Fitting a Nanobody to a Mixed Polar and Apolar Site on NusB

A surface that mixes exposed aromatic rings with charged groups poses a chemical problem: a binder must displace water from the apolar parts without leaving the polar ones unpartnered. The target here, the transcription antitermination protein NusB from an Oscillospiraceae bacterium, presents such a site, largely helical and rich in acidic residues.

Target sequence: MAEKTITRREARELLLGLLFESEFRTDESYIEIYAASAEERLIPDDKYIKNAYYTIFEHKDKIDERIGKSANGWRADRLSKMSRSLLRLGAYEMMFESAIPFNVTINEVIELTKTYDDPKARTFINGVLNSMKSELEAEGVKKEERKK

Starting nanobody, 125 residues: QVQLVESGGGVVQTGDSLMLSCTVSGHTSSINSAGWFRQTPRKQREFVAAIAVALGVKIYGNSVKGRFTVSRDNAKNMVYLRMNSLKPEDTAVYFCAVGVGGDYKLEEESYYDYWGQGTQVTVSS

A model of the two together, with the target as the first chain:
């Protein structure tokens, strides 16, 4: 019998919850927030979730700078907490996950947006992530090709 | 339609604990979040705590962080507010609210679509 695992889609949803929760716990370190939330919400010991969460906070300024550039000069602090969390997840995958195709990230973040953000945010988030893809491609960022 | 009924309010002393309950009934499948607000006679409604249903995220206003806990029982459609170490400043009418919107502006009154009638909590010295 195969071990029970979570899907990447489920992992993205749990990651979104961590990112969103951190927006409200500004007096706590991201390390403390992760430890408390993993226990409270029974977040599994999953490599994607843990690596993504820590990478996002270790490189927060770089990720937020990318979001601001791709949002045509919008400041990160003017985004709603949910929109910022969705864009940080998307930016993380685009910038740091060589094995995840850009369009997969965009599609998955838009699905989360439909569930968790204002319906009108979908067009904005889609535009930001597509701009980010184009910028990263122009900078030479490539994703691993899938096996035929 | 969704109806909310708070219960559990009352008169307690400084340092006491109290648990408020909110029964949520009607078309509950679309509810994304639940929150607690409070109001004193001379002030606007103040955010107390909220929980995002699918994400399980719990947030708290600064004045109650560490003392209050919000929780939810999906099977019973109940939302709870456990209030510990109560202070006279916590005296207020407490309102339960739920939202169906997707923007998750949990600290904002305007995010919430349905409200309870409120329950009085009085903390004496």
């Amino acid at each position: 019998m195969a071990e029970k695992t979570i899907t990447r889609r489920e992992a993205r949803e749990l990651l979104l919850g961590l990112l969103f929760e951190s927006e409200f716990r500004t007096d706590e370190s991201y390390i403390e927030i992760y430890a408390a939330s993993a226990e409270e919400r029974l977040i599994p010991d999953d490599k994607y979730i843990k690596n993504a969460y820590y990478t996002i906070f270790e490189h927060k300024d770089k990720i937020d700078e990318r979001i601001g550039k791709s949002a045509n000069g919008w400041r990160a602090d003017r985004l709603s907490k949910m929109s910022r969390s969705l864009l940080r997840l998307g930016a993380y995958e685009m910038m740091f996950e060589s094995a995840i195709p850009f369009n997969v990230t965009i599609n998955e973040v838009i699905e989360l947006t439909k569930t968790y953000d204002d319906p009108k945010a979908r067009t904005f988030i889609n535009g930001v992530l597509n701009s980010m893809k184009s910028e990263l491609e122009a900078e030479g960022v490539k994703k691993e090709e899938r096996k035929k | 339609q969704v109806q909310l009924v708070e219960s559990g309010g009352g008169v307690v002393q400084t340092g006491d604990s109290l648990m408020l309950s909110c029964t949520v009934s009607g078309h509950t499948s679309s509810i994304n979040s639940a929150g607690w607000f409070r109001q004193t006679p001379r002030k606007q409604r103040e955010f107390v705590a909220a929980i995002a249903v699918a994400l399980g995220v719990k947030i708290y206003g600064n004045s109650v962080k560490g003392r209050f806990t919000v929780s939810r029982d999906n099977a019973k459609n109940m939302v709870y507010l456990r209030m510990n170490s109560l202070k006279p400043e916590d005296t207020a009418v407490y309102f339960c609210a739920v939202g169906v919107g997707g923007d998750y502006k949990l600290e904002e009154e305007s995010y919430y679509d349905y409200w309870g009638q409120g329950t009085q909590v009085t903390v004496s010295s």

Every structure below is predicted, and every statement about binding is inferred from those predictions rather than measured. Numbering runs sequentially along each chain and follows no antibody scheme. Each round places mutations in the best binder so far, called the parent sequence.

1. The change is A54R, in CDR2, and the predicted hold on the target is tighter. Alanine only rests against target Y116, whereas arginine keeps that contact and reaches target E13 to form a salt bridge. This pairing with an acidic helix residue probably explains the gain, and R54 is carried forward.

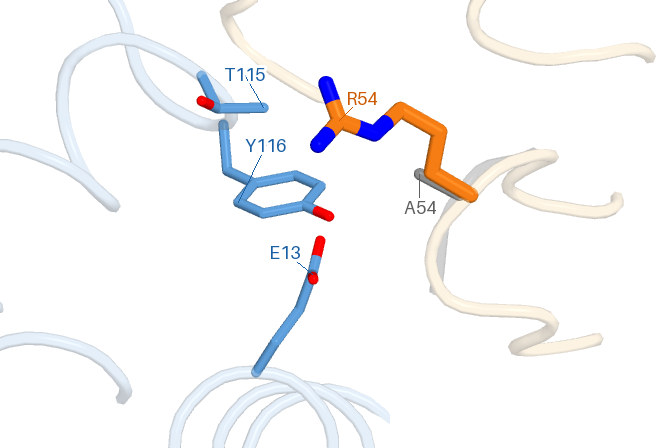
A54R beside target E13, T115 and Y116, with the old side chain gray, the new one orange and target residues blue. Here and below, any dashes link polar atoms that lie close in one sampled model; some don't hold up in repeat predictions, and the text doesn't count them.

2. With G102K/E107F, both in CDR3, predicted affinity goes up. Glycine only grazes target Y116, D117 and D118, while lysine lies against all three and hydrogen-bonds to the target's T115 backbone. Phenylalanine, like glutamate, meets target F24, but offers it an apolar ring. Either mutation could be responsible, and both join the parent sequence.

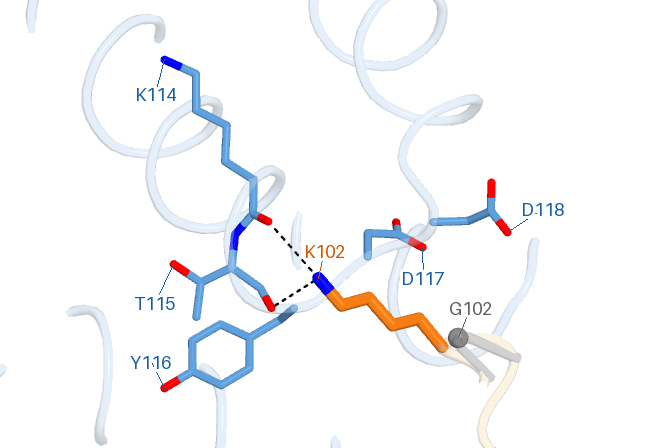
G102K near target residues K114 to D118, with the old binder laid onto the new pose.

3. For R54S/I59K, predicted binding is far lower. In the parent sequence, R54 contacts target Y116 and I59 covers target F24. The variant cannot be placed reliably, so its contacts are unknown. Shortening one side chain and bringing a charge to an aromatic ring are both plausible costs, and neither mutation is kept.

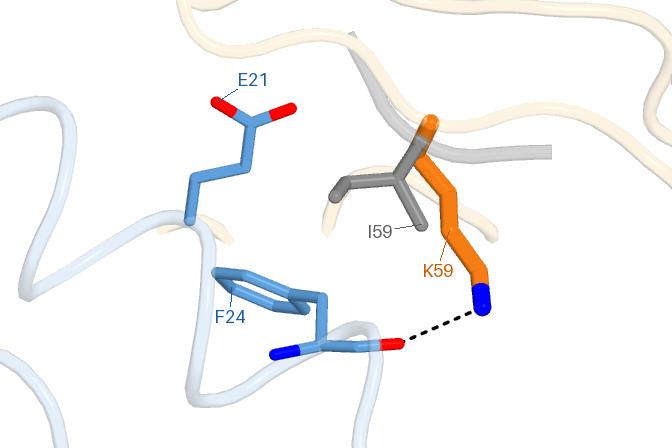
I59K with target E21 and F24.

4. As for R54Y/Y104M, the binder is expected to bind worse. Tyrosine at 54 still meets target Y116 but carries no charge. In CDR3, methionine retains contact with target F20 while losing target M82 and the hydrogen bond to the Y116 backbone. The two effects cannot be separated, and the parent sequence stands.

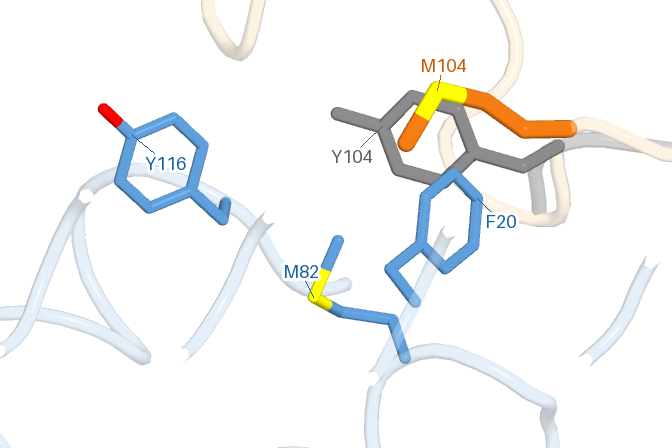
Y104M among target F20, M82 and Y116.

5. The modelled affinity of Y104E comes out far behind that of the parent sequence. Glutamate touches target F20, S80, K81 and M82, trading the bond to the target's Y116 backbone for bonds to those of K81 and M82. These contacts apparently fail to repay the cost of drawing a carboxylate out of water beside apolar groups, and the mutation is dropped.

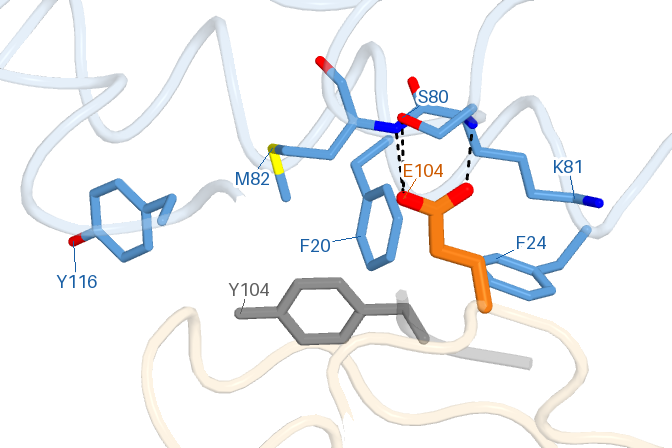
Y104E with target F20, S80, K81, M82 and Y116.

6. The change is R54Y/F107M, and the computed hold on the target loosens. Tyrosine now only brushes target Y116, and methionine has no stable replacement for phenylalanine's contact with target F24. Packing thus thins at two aromatic residues, either of which may matter. The parent sequence is unchanged.

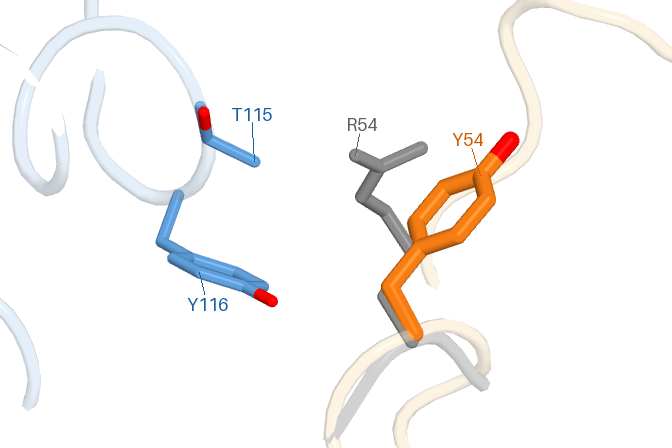
R54Y beside target T115 and Y116.

7. With A52S/Y104K, predicted affinity goes sharply down. Binder A52 has only slight contact with target F20, whereas Y104 engages target F20, M82 and the Y116 backbone. No dependable complex emerges for the variant, which is set aside. Round 5 makes the charge at 104 the likelier cause, although serine may contribute.

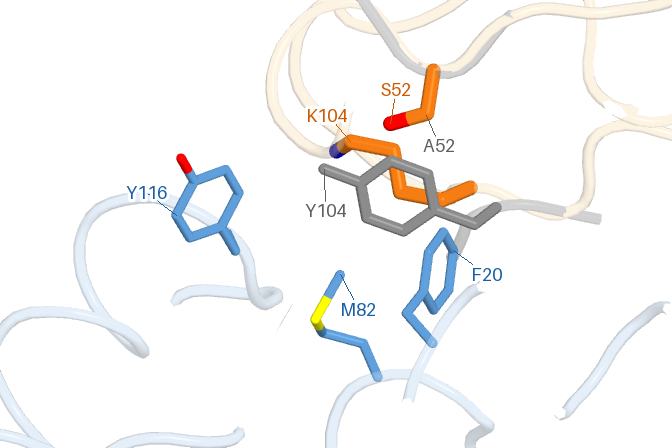
Y104K/A52S near target F20, M82 and Y116, with the variant laid onto the earlier design's pose.

8. For G56L/V57Y, modelled binding is much lower. In CDR2, G56 skims target R41, and V57 fits against target G17, F20 and E21. The variant has no convincing bound arrangement and is discarded. Two larger side chains may simply lack room where the loop approaches the helix so closely.

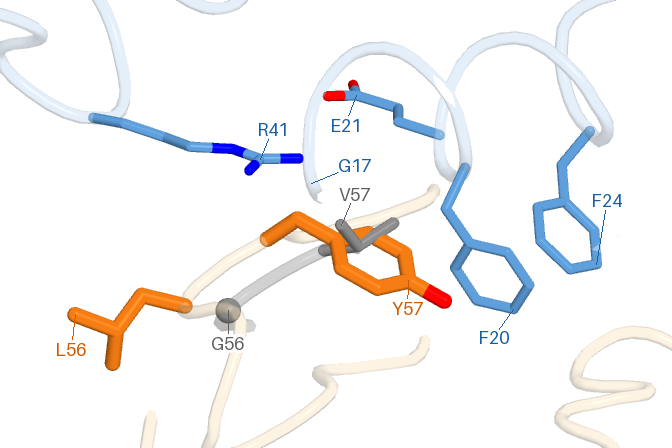
V57Y/G56L with target G17, F20, E21, F24 and R41.

9. As for A52V/Y104N/F107L, the binder is predicted to bind better. Valine, like alanine, hardly reaches target F20. Asparagine gives up target M82 but preserves the F20 contact and the Y116 backbone bond, while leucine loses steady contact with target F24. Elsewhere, binder R54 hydrogen-bonds to target Y116 and recovers a lapsed salt bridge to E13, and framework K65 pairs with target D27. These polar gains may outweigh the reduced packing, and all three mutations are retained.

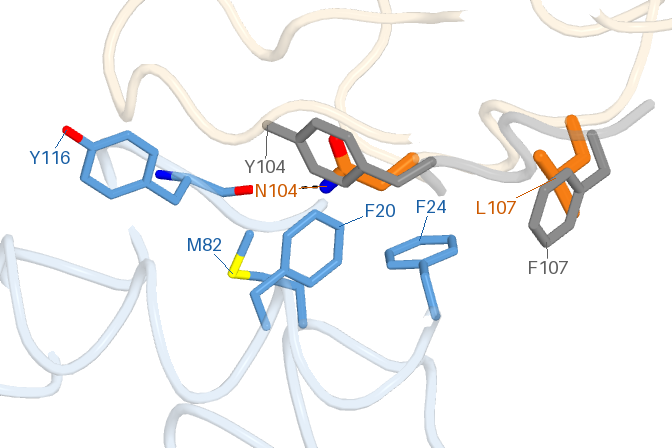
Y104N/F107L with target F20, F24, M82 and Y116.

10. The computed affinity of N104Y/L107Y comes out about even with that of the parent sequence, which stays in place. Tyrosine at 104 adds packing against target M82 and Y116, and tyrosine at 107 reaches target F24, without evident net benefit. Asparagine and tyrosine at 104 are both neutral and both bond to the target's Y116 backbone, which may count for more than size.

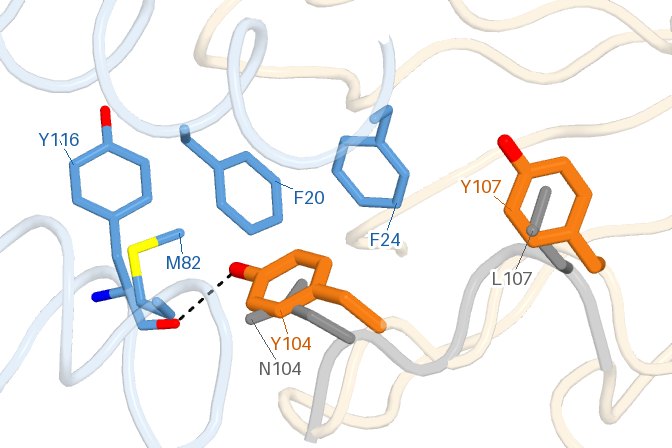
N104Y/L107Y with target F20, F24, M82 and Y116.

11. The change is L55N/K58R, and the predicted hold is far looser. Leucine spans target G17 and Y116, but asparagine retains only Y116. Arginine preserves lysine's salt bridge to target E40, so suspicion falls on the loss of apolar cover over the glycine, though the pair does not isolate it. Neither mutation is adopted.

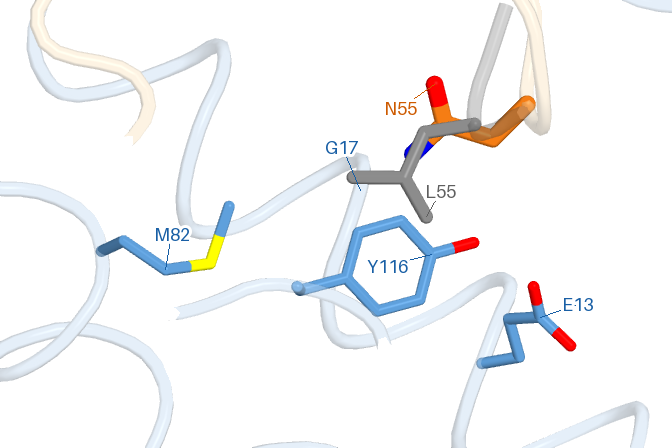
L55N among target E13, G17, M82 and Y116.

12. With R54G/L55K/N104R, expected affinity falls steeply. The mutations remove the binder's partner for target E13, put a charge where leucine meets target G17 and Y116, and put another beside target F20. The variant yields no trustworthy placement from which to apportion the loss, and the parent sequence remains.

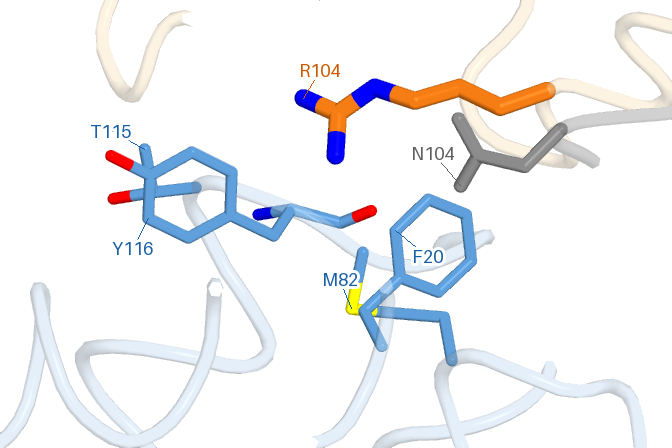
N104R near target F20, M82, T115 and Y116, with the variant laid onto the earlier design's pose.

13. For L55I/D103G, computed binding is far lower. Isoleucine keeps target Y116 but touches E13 in place of G17. Position 103 makes little contact either way, yet neighbouring K102 loses its bond to the target's T115 backbone. Altered branching at 55 or a more flexible CDR3 could each be responsible, and both mutations are dropped.

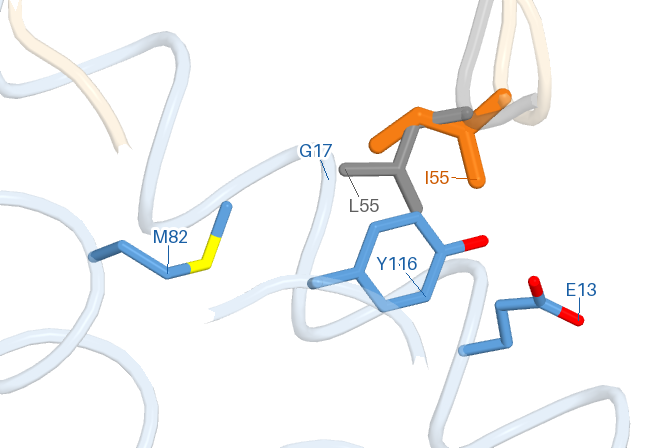
L55I among target E13, G17, M82 and Y116.

14. As for L55N/G56P, the binder ends up binding much worse in the model. Asparagine leaves target G17 and hydrogen-bonds to target R41 and the E13 backbone, while proline, like glycine, only skims R41. Binder R54 meanwhile loses its salt bridge, its hydrogen bond and its contact with target T115. The new bonds seem a poor exchange, and the variant is rejected.

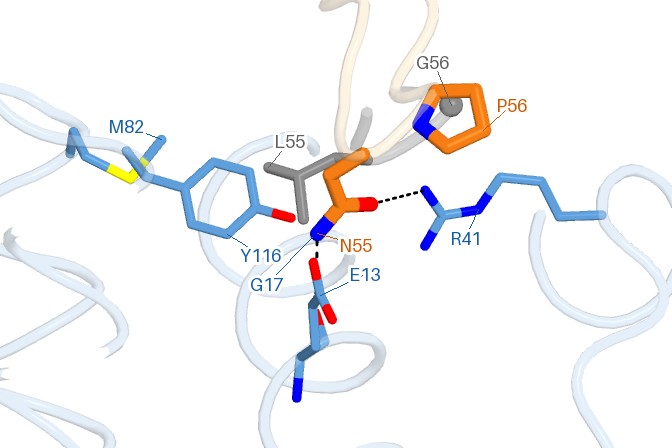
L55N/G56P with target E13, G17, R41 and Y116.

15. The predicted affinity of R54V/G56E/V57A trails far behind that of the parent sequence. Valine at 54 retains only packing against target Y116, and alanine keeps target E21 but no longer reaches G17. The backbone of binder E56 bonds to target R41, which apparently cannot offset these losses. None of the three is carried forward.

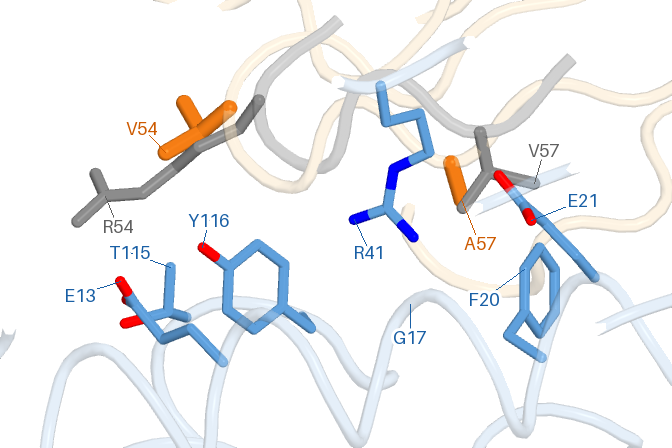
V57A/R54V with target E13, G17, E21, T115 and Y116.

16. The change is V57K alone, and the modelled hold is far looser. Valine sits against target G17 and E21, whereas the lysine variant finds no reliable position and is discarded. Although the nearby glutamate might seem to invite a positive charge, the close approach over glycine probably calls for a compact apolar group.

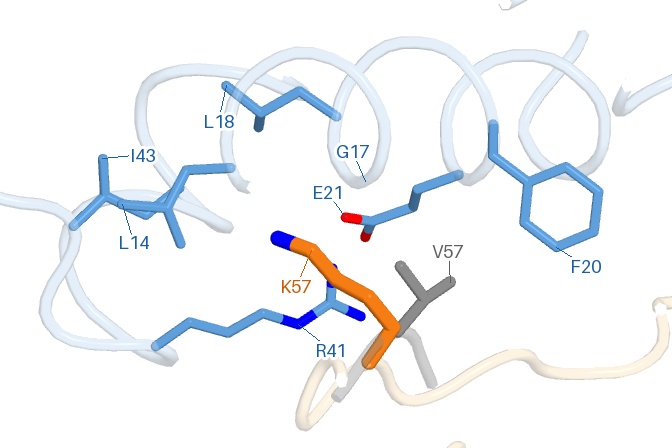
V57K with target G17, L18, F20, E21 and R41.

17. With V52P/D103V, computed affinity drops heavily. Proline, like valine, scarcely meets target F20, while position 103 exchanges a glancing contact with target D118 for packing on F20. Binder R54 loses its polar bonds to target E13 and Y116, suggesting that one or both mutations shift how the loops sit. The parent sequence is retained.

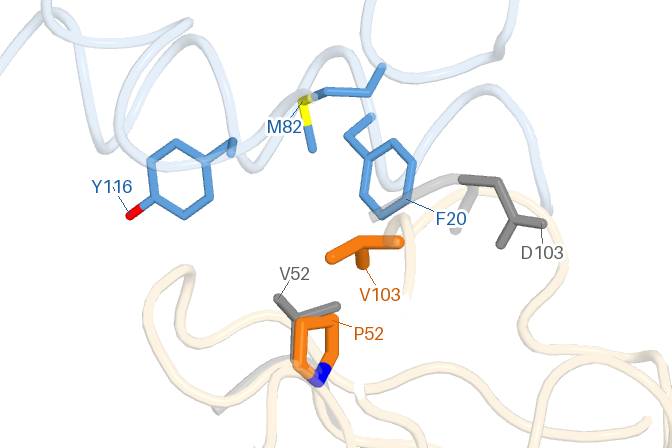
D103V/V52P near target F20, M82 and Y116, with the old binder laid onto the new pose.

18. For N32H/V100F, predicted binding is higher. Neither original residue contacts the target consistently. Histidine now brings CDR1 against target Y116, and binder N104 gains contact with target M82. Phenylalanine in CDR3 still has no steady target partner, so any contribution from it is unexplained by the contacts. Both mutations are kept.

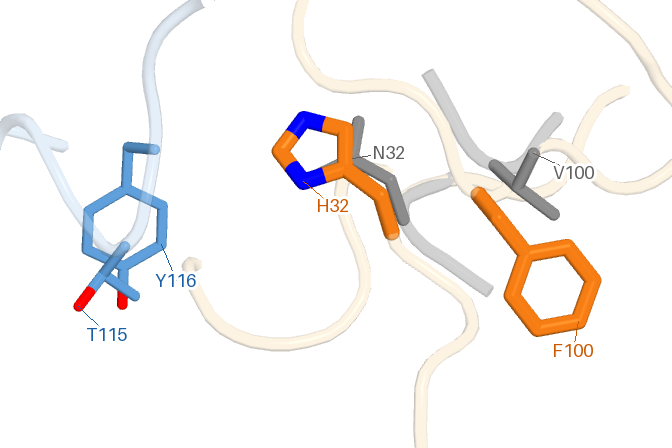
N32H/V100F with target T115 and Y116.

The best design overall is that of round 18, which carries N32H/A52V/A54R/V100F/G102K/Y104N/E107L. It is predicted to bind far better than the starting nanobody, through a confidently modelled interface.

Final sequence: QVQLVESGGGVVQTGDSLMLSCTVSGHTSSIHSAGWFRQTPRKQREFVAAIVVRLGVKIYGNSVKGRFTVSRDNAKNMVYLRMNSLKPEDTAVYFCAVGFGKDNKLLEESYYDYWGQGTQVTVSS

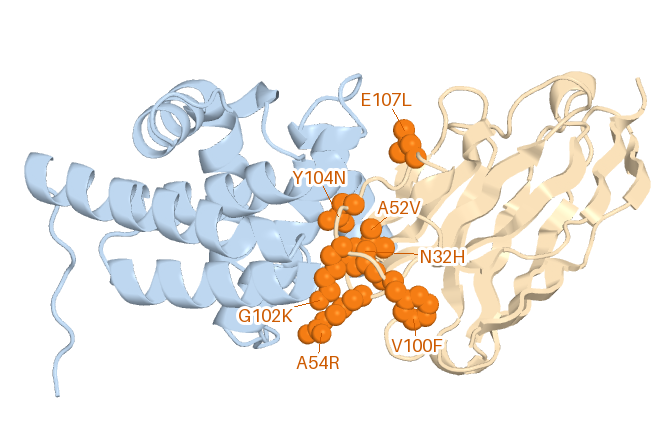
The final complex, with the target pale blue, the binder pale orange and side chains that differ from the start as orange spheres.

The predictions favor a binder whose CDR2 combines close apolar packing with flanking charges. Leucine at 55 and valine at 57 cover the target around G17, I59 meets target F24, and R54 and K58 pair with target E13 and E40. In CDR3, they favor lysine at 102 along target K114 to D118, and a neutral hydrogen-bonding residue at 104, asparagine or tyrosine, that touches target F20 and bonds to the Y116 backbone. Binder H32, L106 and L107 add packing on target Y116, F20 and F24 respectively, although several of these preferences rest on combined mutations or on contacts alone.

The clearest things to avoid are lysine at 57 and glutamate at 104, each of which sharply lowers predicted binding on its own. Combined mutations also argue against positive charge at 104 and against replacing R54, L55 or G56. On this surface, extra contacts do not by themselves improve the prediction, and charge appears most useful where it reaches a partner without intruding on the apolar patch.